Biochemist: Which surface of the target, a CENP-V/GFA domain-containing protein from Trichoderma, does this nanobody cover?

The target: MTTGSCYCGKIKIEFTGEPERKAICHCSNCRHYTGSMFSNNYVIPSDRFKVFGDPKEISKIADSGKLIVNCFCGDCGTTMYRWGDAFGGKEGMRIIQSGILDDKNIIDDFRPDLEMFTEDRVKWIVVIDGLAQHEKMPQS

The starting nanobody: EVQLVESGGGLVQAGESLRLSCAASGSTSSITVMGWYRQPPGKQREGVAAILSNGFTNYAESVKGRFAISKANAKNTVYLQMNSLRPEDTAVYYCKVFTTTRDYWGQGTQVTVSS

A model of the two together, with the target as the first chain:
């Protein structure tokens, strides 16, 4: 069982098993969402994920017409995970920000499979060897 | 389990207004997000507006400034006020709710805007 928490510890998450996808995203939305040069994402089905505490939510209807909900700690501001129509709704996936995991060794073991939106990669960020490279969203 | 009952659709002329309502019943305390979606003729269903349990609202770019989503104090009914309607707003409008575990859809109500 894998655990994660926000900076102040008030919001916690748990999941079981390996993520179905481990992806770095360089798109502008991910830079703004995380406040970082990219996001590192673990995709976990909802039936293997639990959240404890009372995360705050904000939403956006993307240009695709799909609702995206961002979940964060209202006390310390830590961005934790997303869900929504783009990810199969409540019964679909949770897109977890890998940096919230409590055990760094698990993050070391869950090396990303791919980088996406690489056309938007900040120029001084090095391409990670061995990862599939997608200029935009991968197909499947 | 949640049941959704939509109302307020109809035929109107461009520039007019309509108000859609969606009443939820059943396990309504588990509802965390309520929204309106639409399916224009020959197109895929798309999100129009959403309101979160904390009152946060969001809109598709094409309806910002014209449509307003709101909910009743009981939080069992969501409304869509549609002002300055245009022919491109013609669609079947669906209410959707997200609970803590799953999504529920209404059956839809037709909105037709003639020029």
């Amino acid at each position: 069982m894998t655990t994660g928490s926000c900076y102040c510890g008030k919001i916690k998450i748990e999941f079981t098993g390996e993520p179905e996808r481990k992806a770095i995203c360089h798109c502008s939305n991910c830079r703004h969402y995380t406040g970082s040069m990219f996001s590192n994402n673990y995709v976990i089905p909802s039936d293997r994920f639990k959240v404890f505490g009372d995360p705050k939510e904000i939403s956006k209807i993307a240009d695709s017409g799909k609702l995206i909900v961002n979940c964060f700690c209202g006390d310390c501001g830590t961005t934790m995970y997303r869900w929504g129509d783009a990810f199969g709704g409540k019964e679909g996936m949770r897109i977890i920000q890998s940096g919230i995991l409590d055990d760094k060794n698990i993050i070391d073991d869950f090396r990303p499979d791919l980088e996406m939106f690489t056309e938007d990669r900040v120029k001084w960020i090095v391409v990670i060897d061995g990862l599939a490279q997608h200029e935009k969203m991968p197909q499947s | 389990e949640v049941q959704l009952v939509e109302s307020g659709g109809g035929l109107v002329q461009a520039g007019e207004s309509l108000r859609l309502s969606c009443a939820a019943s059943g396990s309504t305390s588990s509802i965390t997000v309520m929204g309106w979606y639409r399916q224009p003729p020959g197109k895929q269903r798309e999100g129009v507006a959403a309101i979160l349990s904390n009152g946060f609202t969001n809109y598709a770019e094409s309806v910002k400034g014209r449509f307003a989503i709101s909910k009743a104090n009981a939080k069992n009914t969501v409304y869509l006020q549609m002002n300055s309607l245009r022919p491109e707003d013609t669609a079947v409008y669906y209410c959707k709710v997200f609970t803590t575990t799953r999504d529920y859809w209404g059956q839809g109500t037709q909105v037709t805007v003639s020029s």

Structural biologist: Several strands and neighbouring loops. All structures and outcomes here are computed, not measured. Numbering runs sequentially along each chain. CDR2 lies along target strand residues Glu57 to Ile61, while CDR3 reaches target Leu67, Trp83 and the loop bearing Lys90 and Glu91. Each step edits the template, the best nanobody so far.

Biochemist: What do p.Phe56Tyr and p.Asn58Leu do in CDR2?

Structural biologist: The variant comes out far behind in the prediction, with no reliable placement. Leucine cannot reproduce Asn58's hydrogen bonds to the target backbone at Ser59 and Ile61, but that need not be the cause.

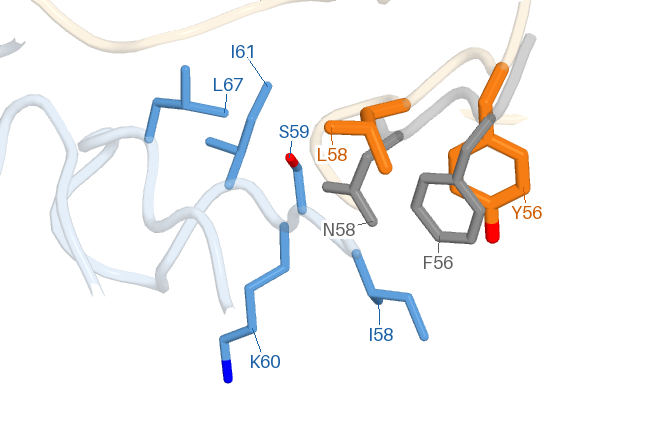
Edits p.Phe56Tyr and p.Asn58Leu near target Ile58 to Ile61, with old side chains gray, new ones orange and target residues blue. The close-ups each come from a single predicted structure, whose polar contacts are dashed; some don't hold up in repeat predictions, and the text doesn't count them.

Biochemist: And p.Phe56Ser with p.Asn58Ala?

Structural biologist: The modelled interface improves, and this becomes the template. Ser56 gives up phenylalanine's packing against target Ile58 and Ser59, while Ala58 rests against target Lys60. The asparagine's hydrogen bonds are therefore dispensable here. Small residues may fit this strand better, though the contacts don't explain the gain.

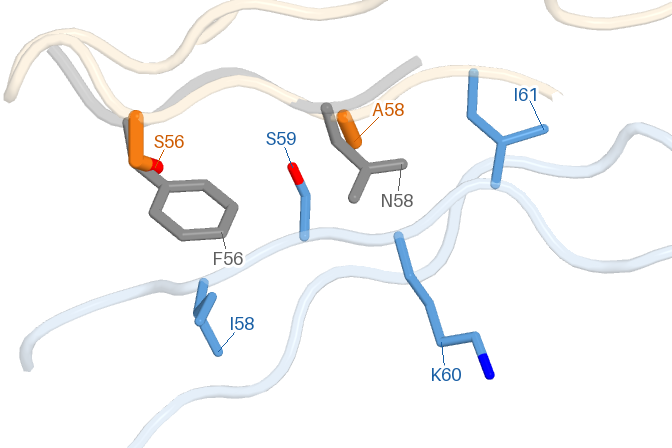
Edits p.Phe56Ser and p.Asn58Ala beside target Ile58 to Ile61.

Biochemist: What about p.Val33Phe in CDR1 and p.Tyr59Leu in CDR2?

Structural biologist: They are predicted to diminish binding greatly. Phe33 meets target Leu67 instead of Trp83, while binder Ala50 loses Leu67 and binder Leu52 loses target Ile58, suggesting that the ring displaces its neighbours. Either residue at binder position 59 only grazes target Ile61.

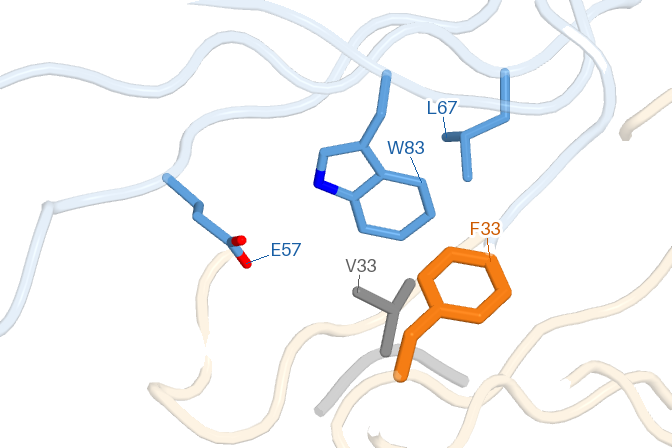
Edit p.Val33Phe with target Glu57, Leu67 and Trp83.

Biochemist: In CDR3, how do p.Phe98Trp and p.Thr101Gln fare?

Structural biologist: The pair is far inferior by the score. Tryptophan lies against target Leu67, Trp83 and Lys90, as phenylalanine does, and binder position 101 stays peripheral. Extra bulk may be unwelcome, but the contacts show no cause.

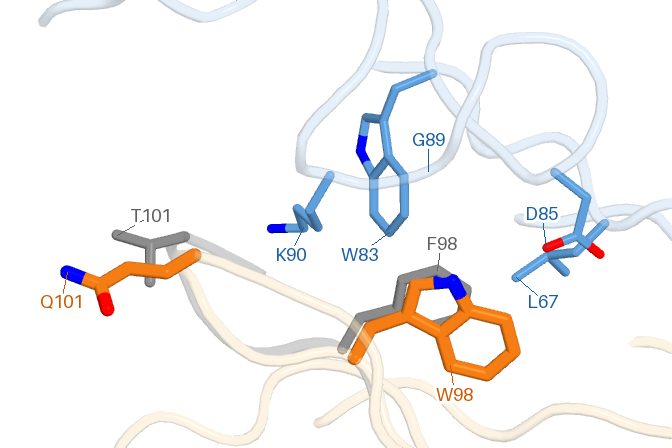
Edits p.Phe98Trp and p.Thr101Gln with target Leu67, Trp83 and Lys90.

Biochemist: And p.Ser30Thr in CDR1 with p.Phe98Gly?

Structural biologist: That design is predicted to bind more tightly and becomes the template. Thr30, like the serine, makes no lasting contact. The aromatic packing disappears, as does Leu52's contact with target Ile58. However, binder Thr32 now hydrogen-bonds to target Lys90, and binder Asp103 gains packing against that lysine and a backbone hydrogen bond to target Glu91. Removing the ring may let CDR3 settle against this loop.

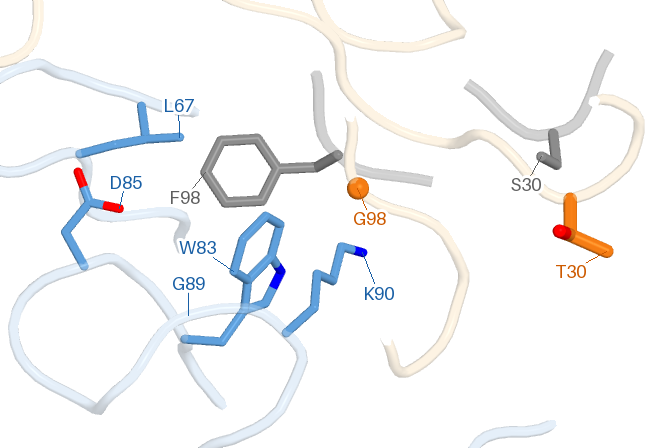
Edits p.Ser30Thr and p.Phe98Gly with target Leu67, Trp83 and Lys90.

Biochemist: What follows from the charge changes p.Ala58Glu and p.Asp103Lys?

Structural biologist: The modelled interface deteriorates sharply, leaving the nanobody's position uncertain. Glutamate may crowd target Ser59 and Lys60, where alanine fits, and Lys103 would bring positive charge toward target Lys90.

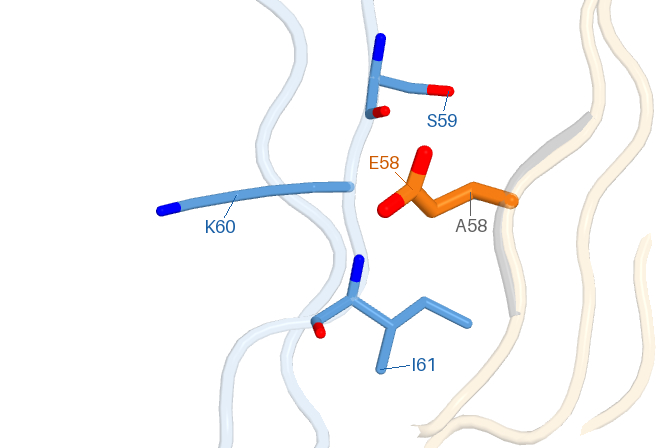
Edit p.Ala58Glu, laid onto the earlier design's pose, beside target Ser59, Lys60 and Ile61.

Biochemist: How about p.Leu52Ile in CDR2 with p.Gly98Ser?

Structural biologist: This variant is predicted to bind more weakly. Ile52 adds target Ile58 and Ser59 to its contacts, and Ser98 reaches target Trp83. Yet binder Thr32, Thr99 and Asp103 each lose a hydrogen bond to target Lys90 or Glu91, which may outweigh the new packing.

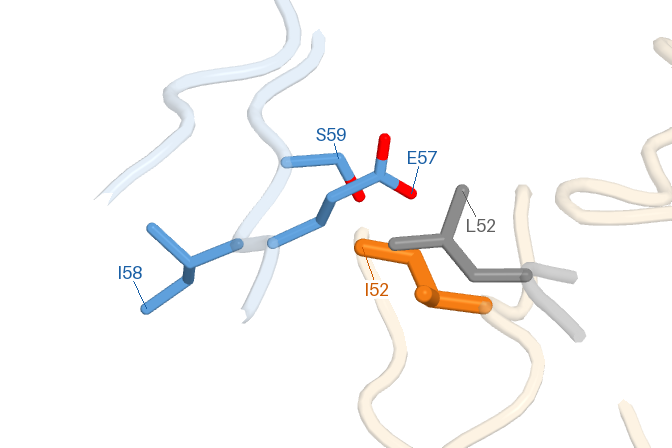
Edit p.Leu52Ile beside target Glu57, Ile58 and Ser59.

Biochemist: And p.Gly98Asp with p.Thr100Ala?

Structural biologist: They come out far behind in the prediction. Asp98 sits against target Trp83, probably a poor setting for a charge. Binder position 100 loses its backbone hydrogen bond to target Arg94, and binder Thr32, Thr99 and Asp103 lose hydrogen bonds to target Lys90.

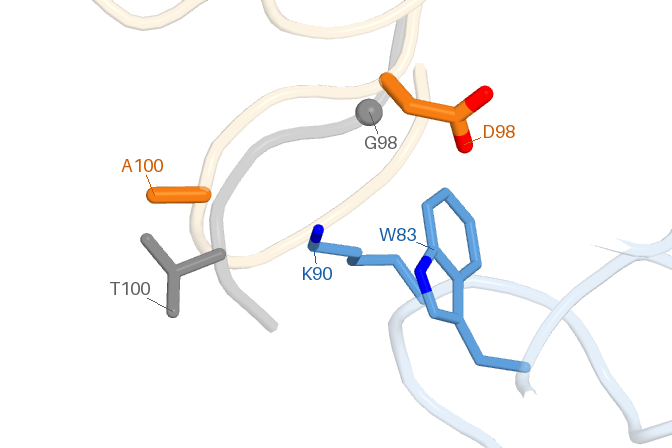
Edits p.Gly98Asp and p.Thr100Ala with target Trp83 and Lys90.

Biochemist: What happens with p.Gly98Leu and p.Arg102Asn?

Structural biologist: Predicted binding diminishes steeply, and no dependable arrangement emerges. Neutral asparagine cannot keep Arg102's salt bridge to target Glu91, and leucine restores bulk within CDR3. Either could be responsible.

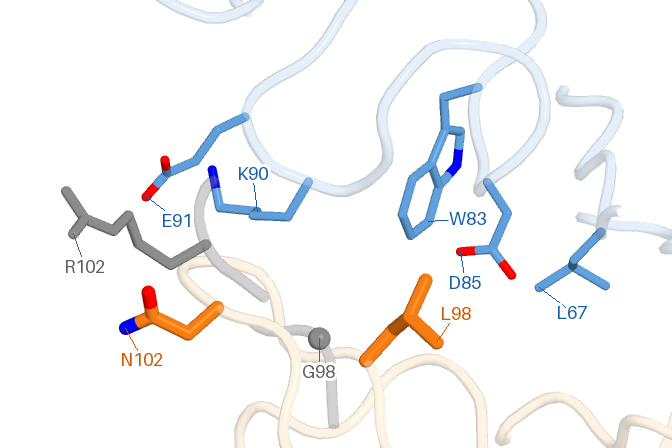
Edits p.Gly98Leu and p.Arg102Asn with target Trp83, Lys90 and Glu91.

Biochemist: Suppose the step is p.Thr99Ser with p.Asp103Ser?

Structural biologist: It is far inferior by the score, without a trustworthy pose. In the template, both positions hydrogen-bond to target Lys90. Serine may be too short to replace the aspartate, or may support the loop's shape less well than threonine.

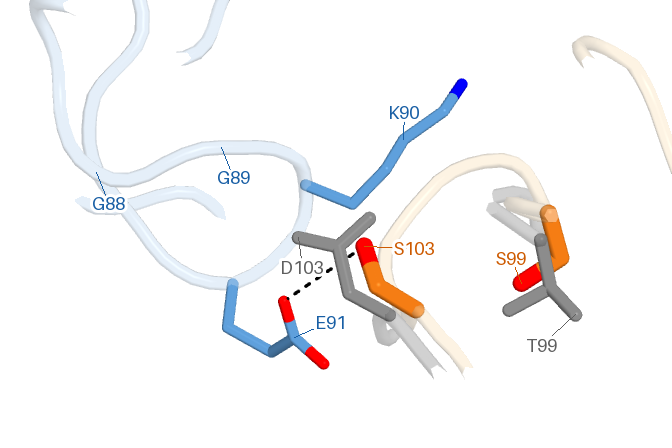
Edits p.Thr99Ser and p.Asp103Ser near target Gly88 to Glu91.

Biochemist: And p.Gly98Leu with p.Thr100Ser?

Structural biologist: The nanobody is predicted to bind much more weakly, and its placement is unresolved. Serine could in principle keep Thr100's backbone bond to target Arg94, so suspicion falls on the recurring leucine, although it never appears alone.

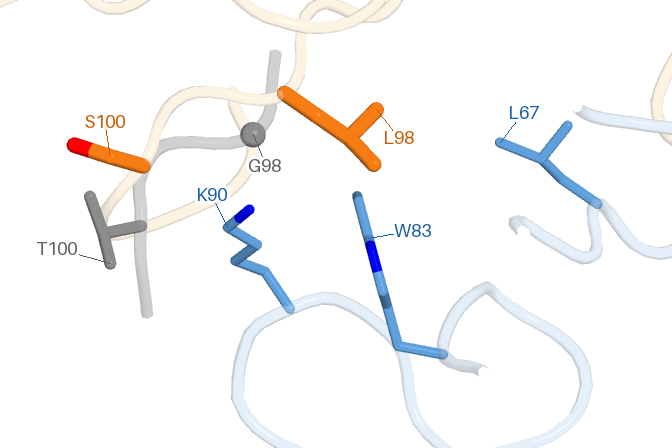
Edits p.Gly98Leu and p.Thr100Ser with target Leu67, Trp83 and Lys90.

Biochemist: Back in CDR2, what of p.Asn54Arg and p.Ser56Leu?

Structural biologist: The prediction is about level, so the template stays. Both old residues only brush target Glu57. Arg54 forms a salt bridge with target Asp54 and hydrogen-bonds to its backbone, while Leu56 leans on target Ile58. Repulsion between the arginine and target Lys56 may cancel these gains.

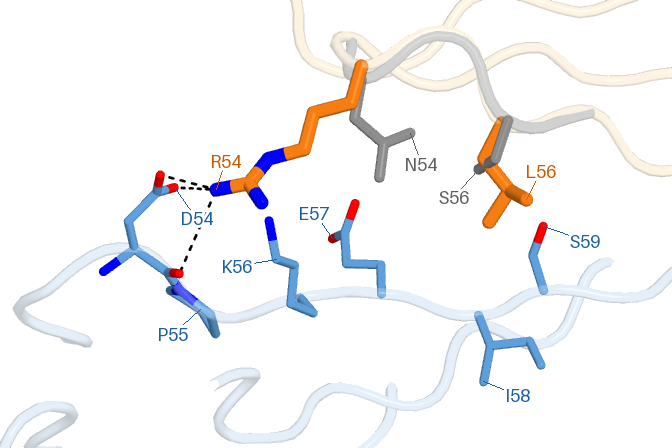
Edits p.Asn54Arg and p.Ser56Leu along target Asp54 to Ser59.

Biochemist: How do p.Ala50Met and p.Asp103Asn compare?

Structural biologist: They fall far behind in the prediction, with no convincing bound position. Methionine may overfill alanine's space against target Leu67, while asparagine keeps aspartate's size but removes the negative charge near target Lys90.

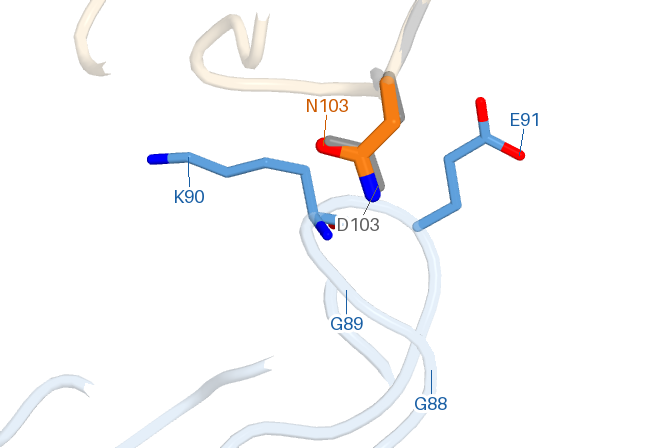
Edit p.Asp103Asn, laid onto the earlier design's pose, near target Gly88 to Glu91.

Biochemist: And p.Leu52Ile with p.Thr101Val?

Structural biologist: The modelled interface deteriorates. Ile52 keeps target Glu57 and adds Ser59, while Val101 loses a faint contact with target Arg94. These small shifts explain little, though both variants carrying Ile52 trail the template.

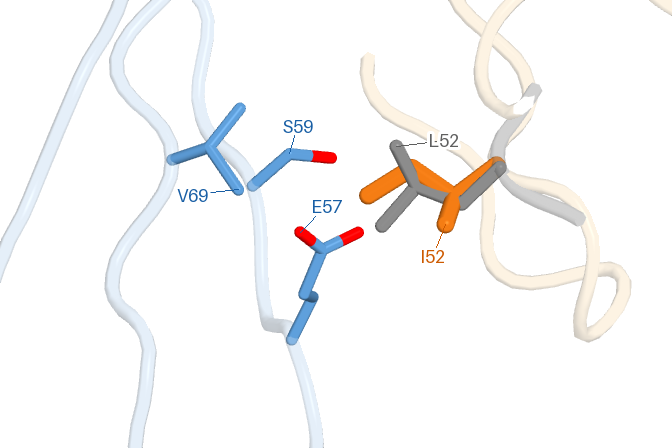
Edit p.Leu52Ile with target Glu57, Ser59 and Val69.

Biochemist: What about p.Ser56Asn with p.Gly98Ser?

Structural biologist: The combination is inferior by the score. Asn56 hydrogen-bonds to target Ser59, binder Asn54 bonds to target Glu57's backbone, and binder Leu52 regains target Ile58, so the contacts don't explain the decline. Ser98 only skims target Trp83, and losing glycine's flexibility may be the cost.

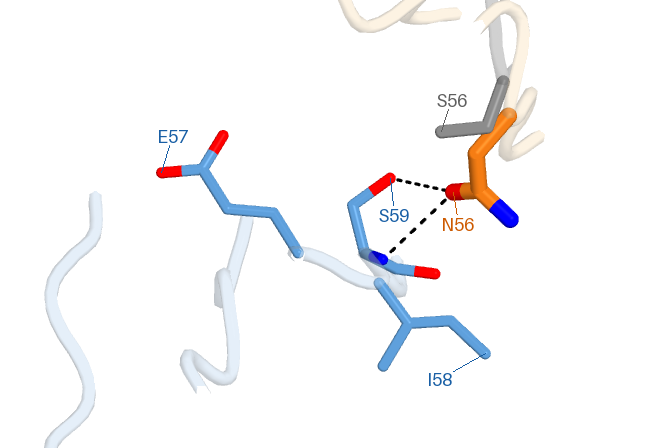
Edit p.Ser56Asn beside target Glu57, Ile58 and Ser59.

Biochemist: And p.Gly98Ser alongside p.Asp103Thr?

Structural biologist: Together they are predicted to diminish binding severely, and the complex cannot be modelled reliably. The other Ser98 variants suffer less, which points toward the loss of Asp103's hold on target Lys90 and Glu91.

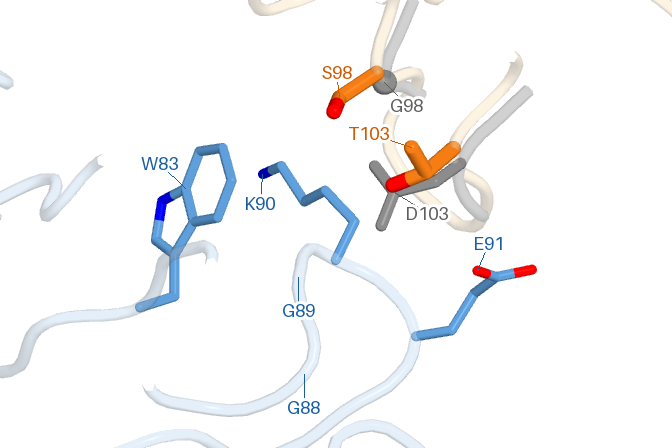
Edits p.Gly98Ser and p.Asp103Thr with target Trp83, Lys90 and Glu91.

Biochemist: What do p.Ala50Phe and p.Tyr59Leu give?

Structural biologist: Weaker predicted binding. Phe50 contacts target Ile61 as well as Leu67, Leu59 remains marginal, and framework Tyr37 gains a hydrogen bond to target Leu67's backbone. However, binder Asp103 now lies near target Asp85, and their like charges may repel.

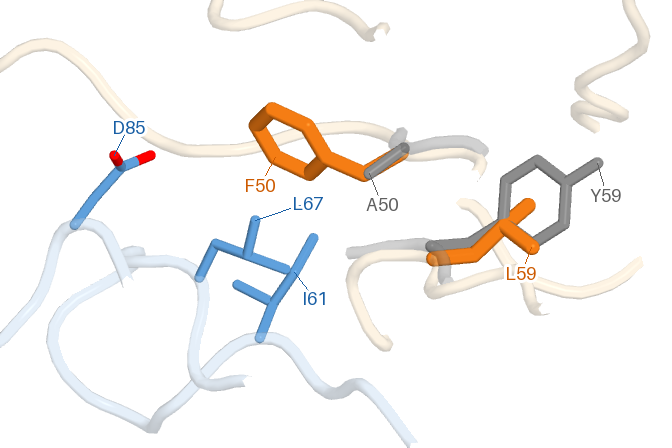
Edits p.Ala50Phe and p.Tyr59Leu with target Ile61, Leu67 and Asp85.

Biochemist: And p.Asn54Thr with p.Thr57Ile?

Structural biologist: This pair comes out ahead in the prediction and is carried forward. Thr54 nestles against target Glu57 and hydrogen-bonds to it, where asparagine hardly reaches. Ile57 makes only glancing contact with target Ser59, but binder Ser56 now hydrogen-bonds to that serine's side chain and backbone, and binder Ala58 gains target Ile61. The edits may jointly seat CDR2 more snugly.

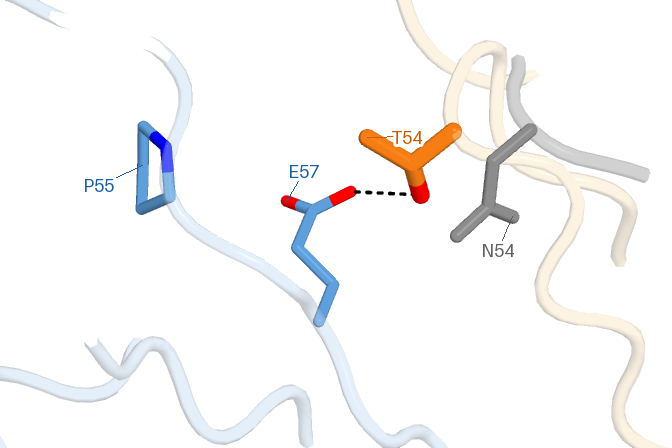
Edit p.Asn54Thr near target Pro55 and Glu57.

Biochemist: Which design is best overall?

Structural biologist: That one, carrying p.Ser30Thr, p.Asn54Thr, p.Phe56Ser, p.Thr57Ile, p.Asn58Ala and p.Phe98Gly. It is predicted to bind far more tightly than the starting nanobody, with a confidently modelled interface.

Its sequence: EVQLVESGGGLVQAGESLRLSCAASGSTSTITVMGWYRQPPGKQREGVAAILSTGSIAYAESVKGRFAISKANAKNTVYLQMNSLRPEDTAVYYCKVGTTTRDYWGQGTQVTVSS

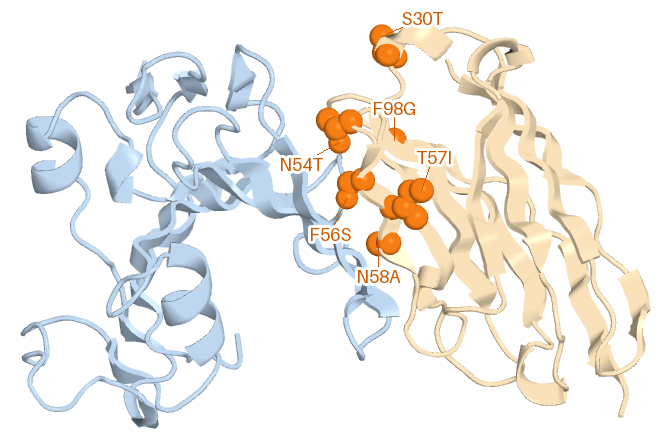
The whole final complex, with the target pale blue, the binder pale orange and side chains that differ from the start as orange spheres.

Biochemist: So what does this target want from a binder?

Structural biologist: Along target Glu57 to Ile61, the predictions favor small CDR2 side chains, with hydroxyls at 54 and 56 and alanine at 58, beside a retained Leu52. Compact, nonpolar Val33 and Ala50 cover target Trp83 and Leu67. Binder Tyr37 and Lys96 hold target Asp85, and binder Gly47 pairs with target Gly65's backbone, though no step varies those three.

In CDR3, they favor glycine at 98, which apparently lets binder Thr32, Thr99 and acidic Asp103 engage target Lys90. Basic Arg102 pairs with target Glu91, and Thr100 makes a backbone bond to target Arg94. The predictions argue against bulk at binder positions 33, 50, 58 and 98, and against replacing Arg102 or Asp103. Because the edits come in pairs, each single-position preference remains an inference.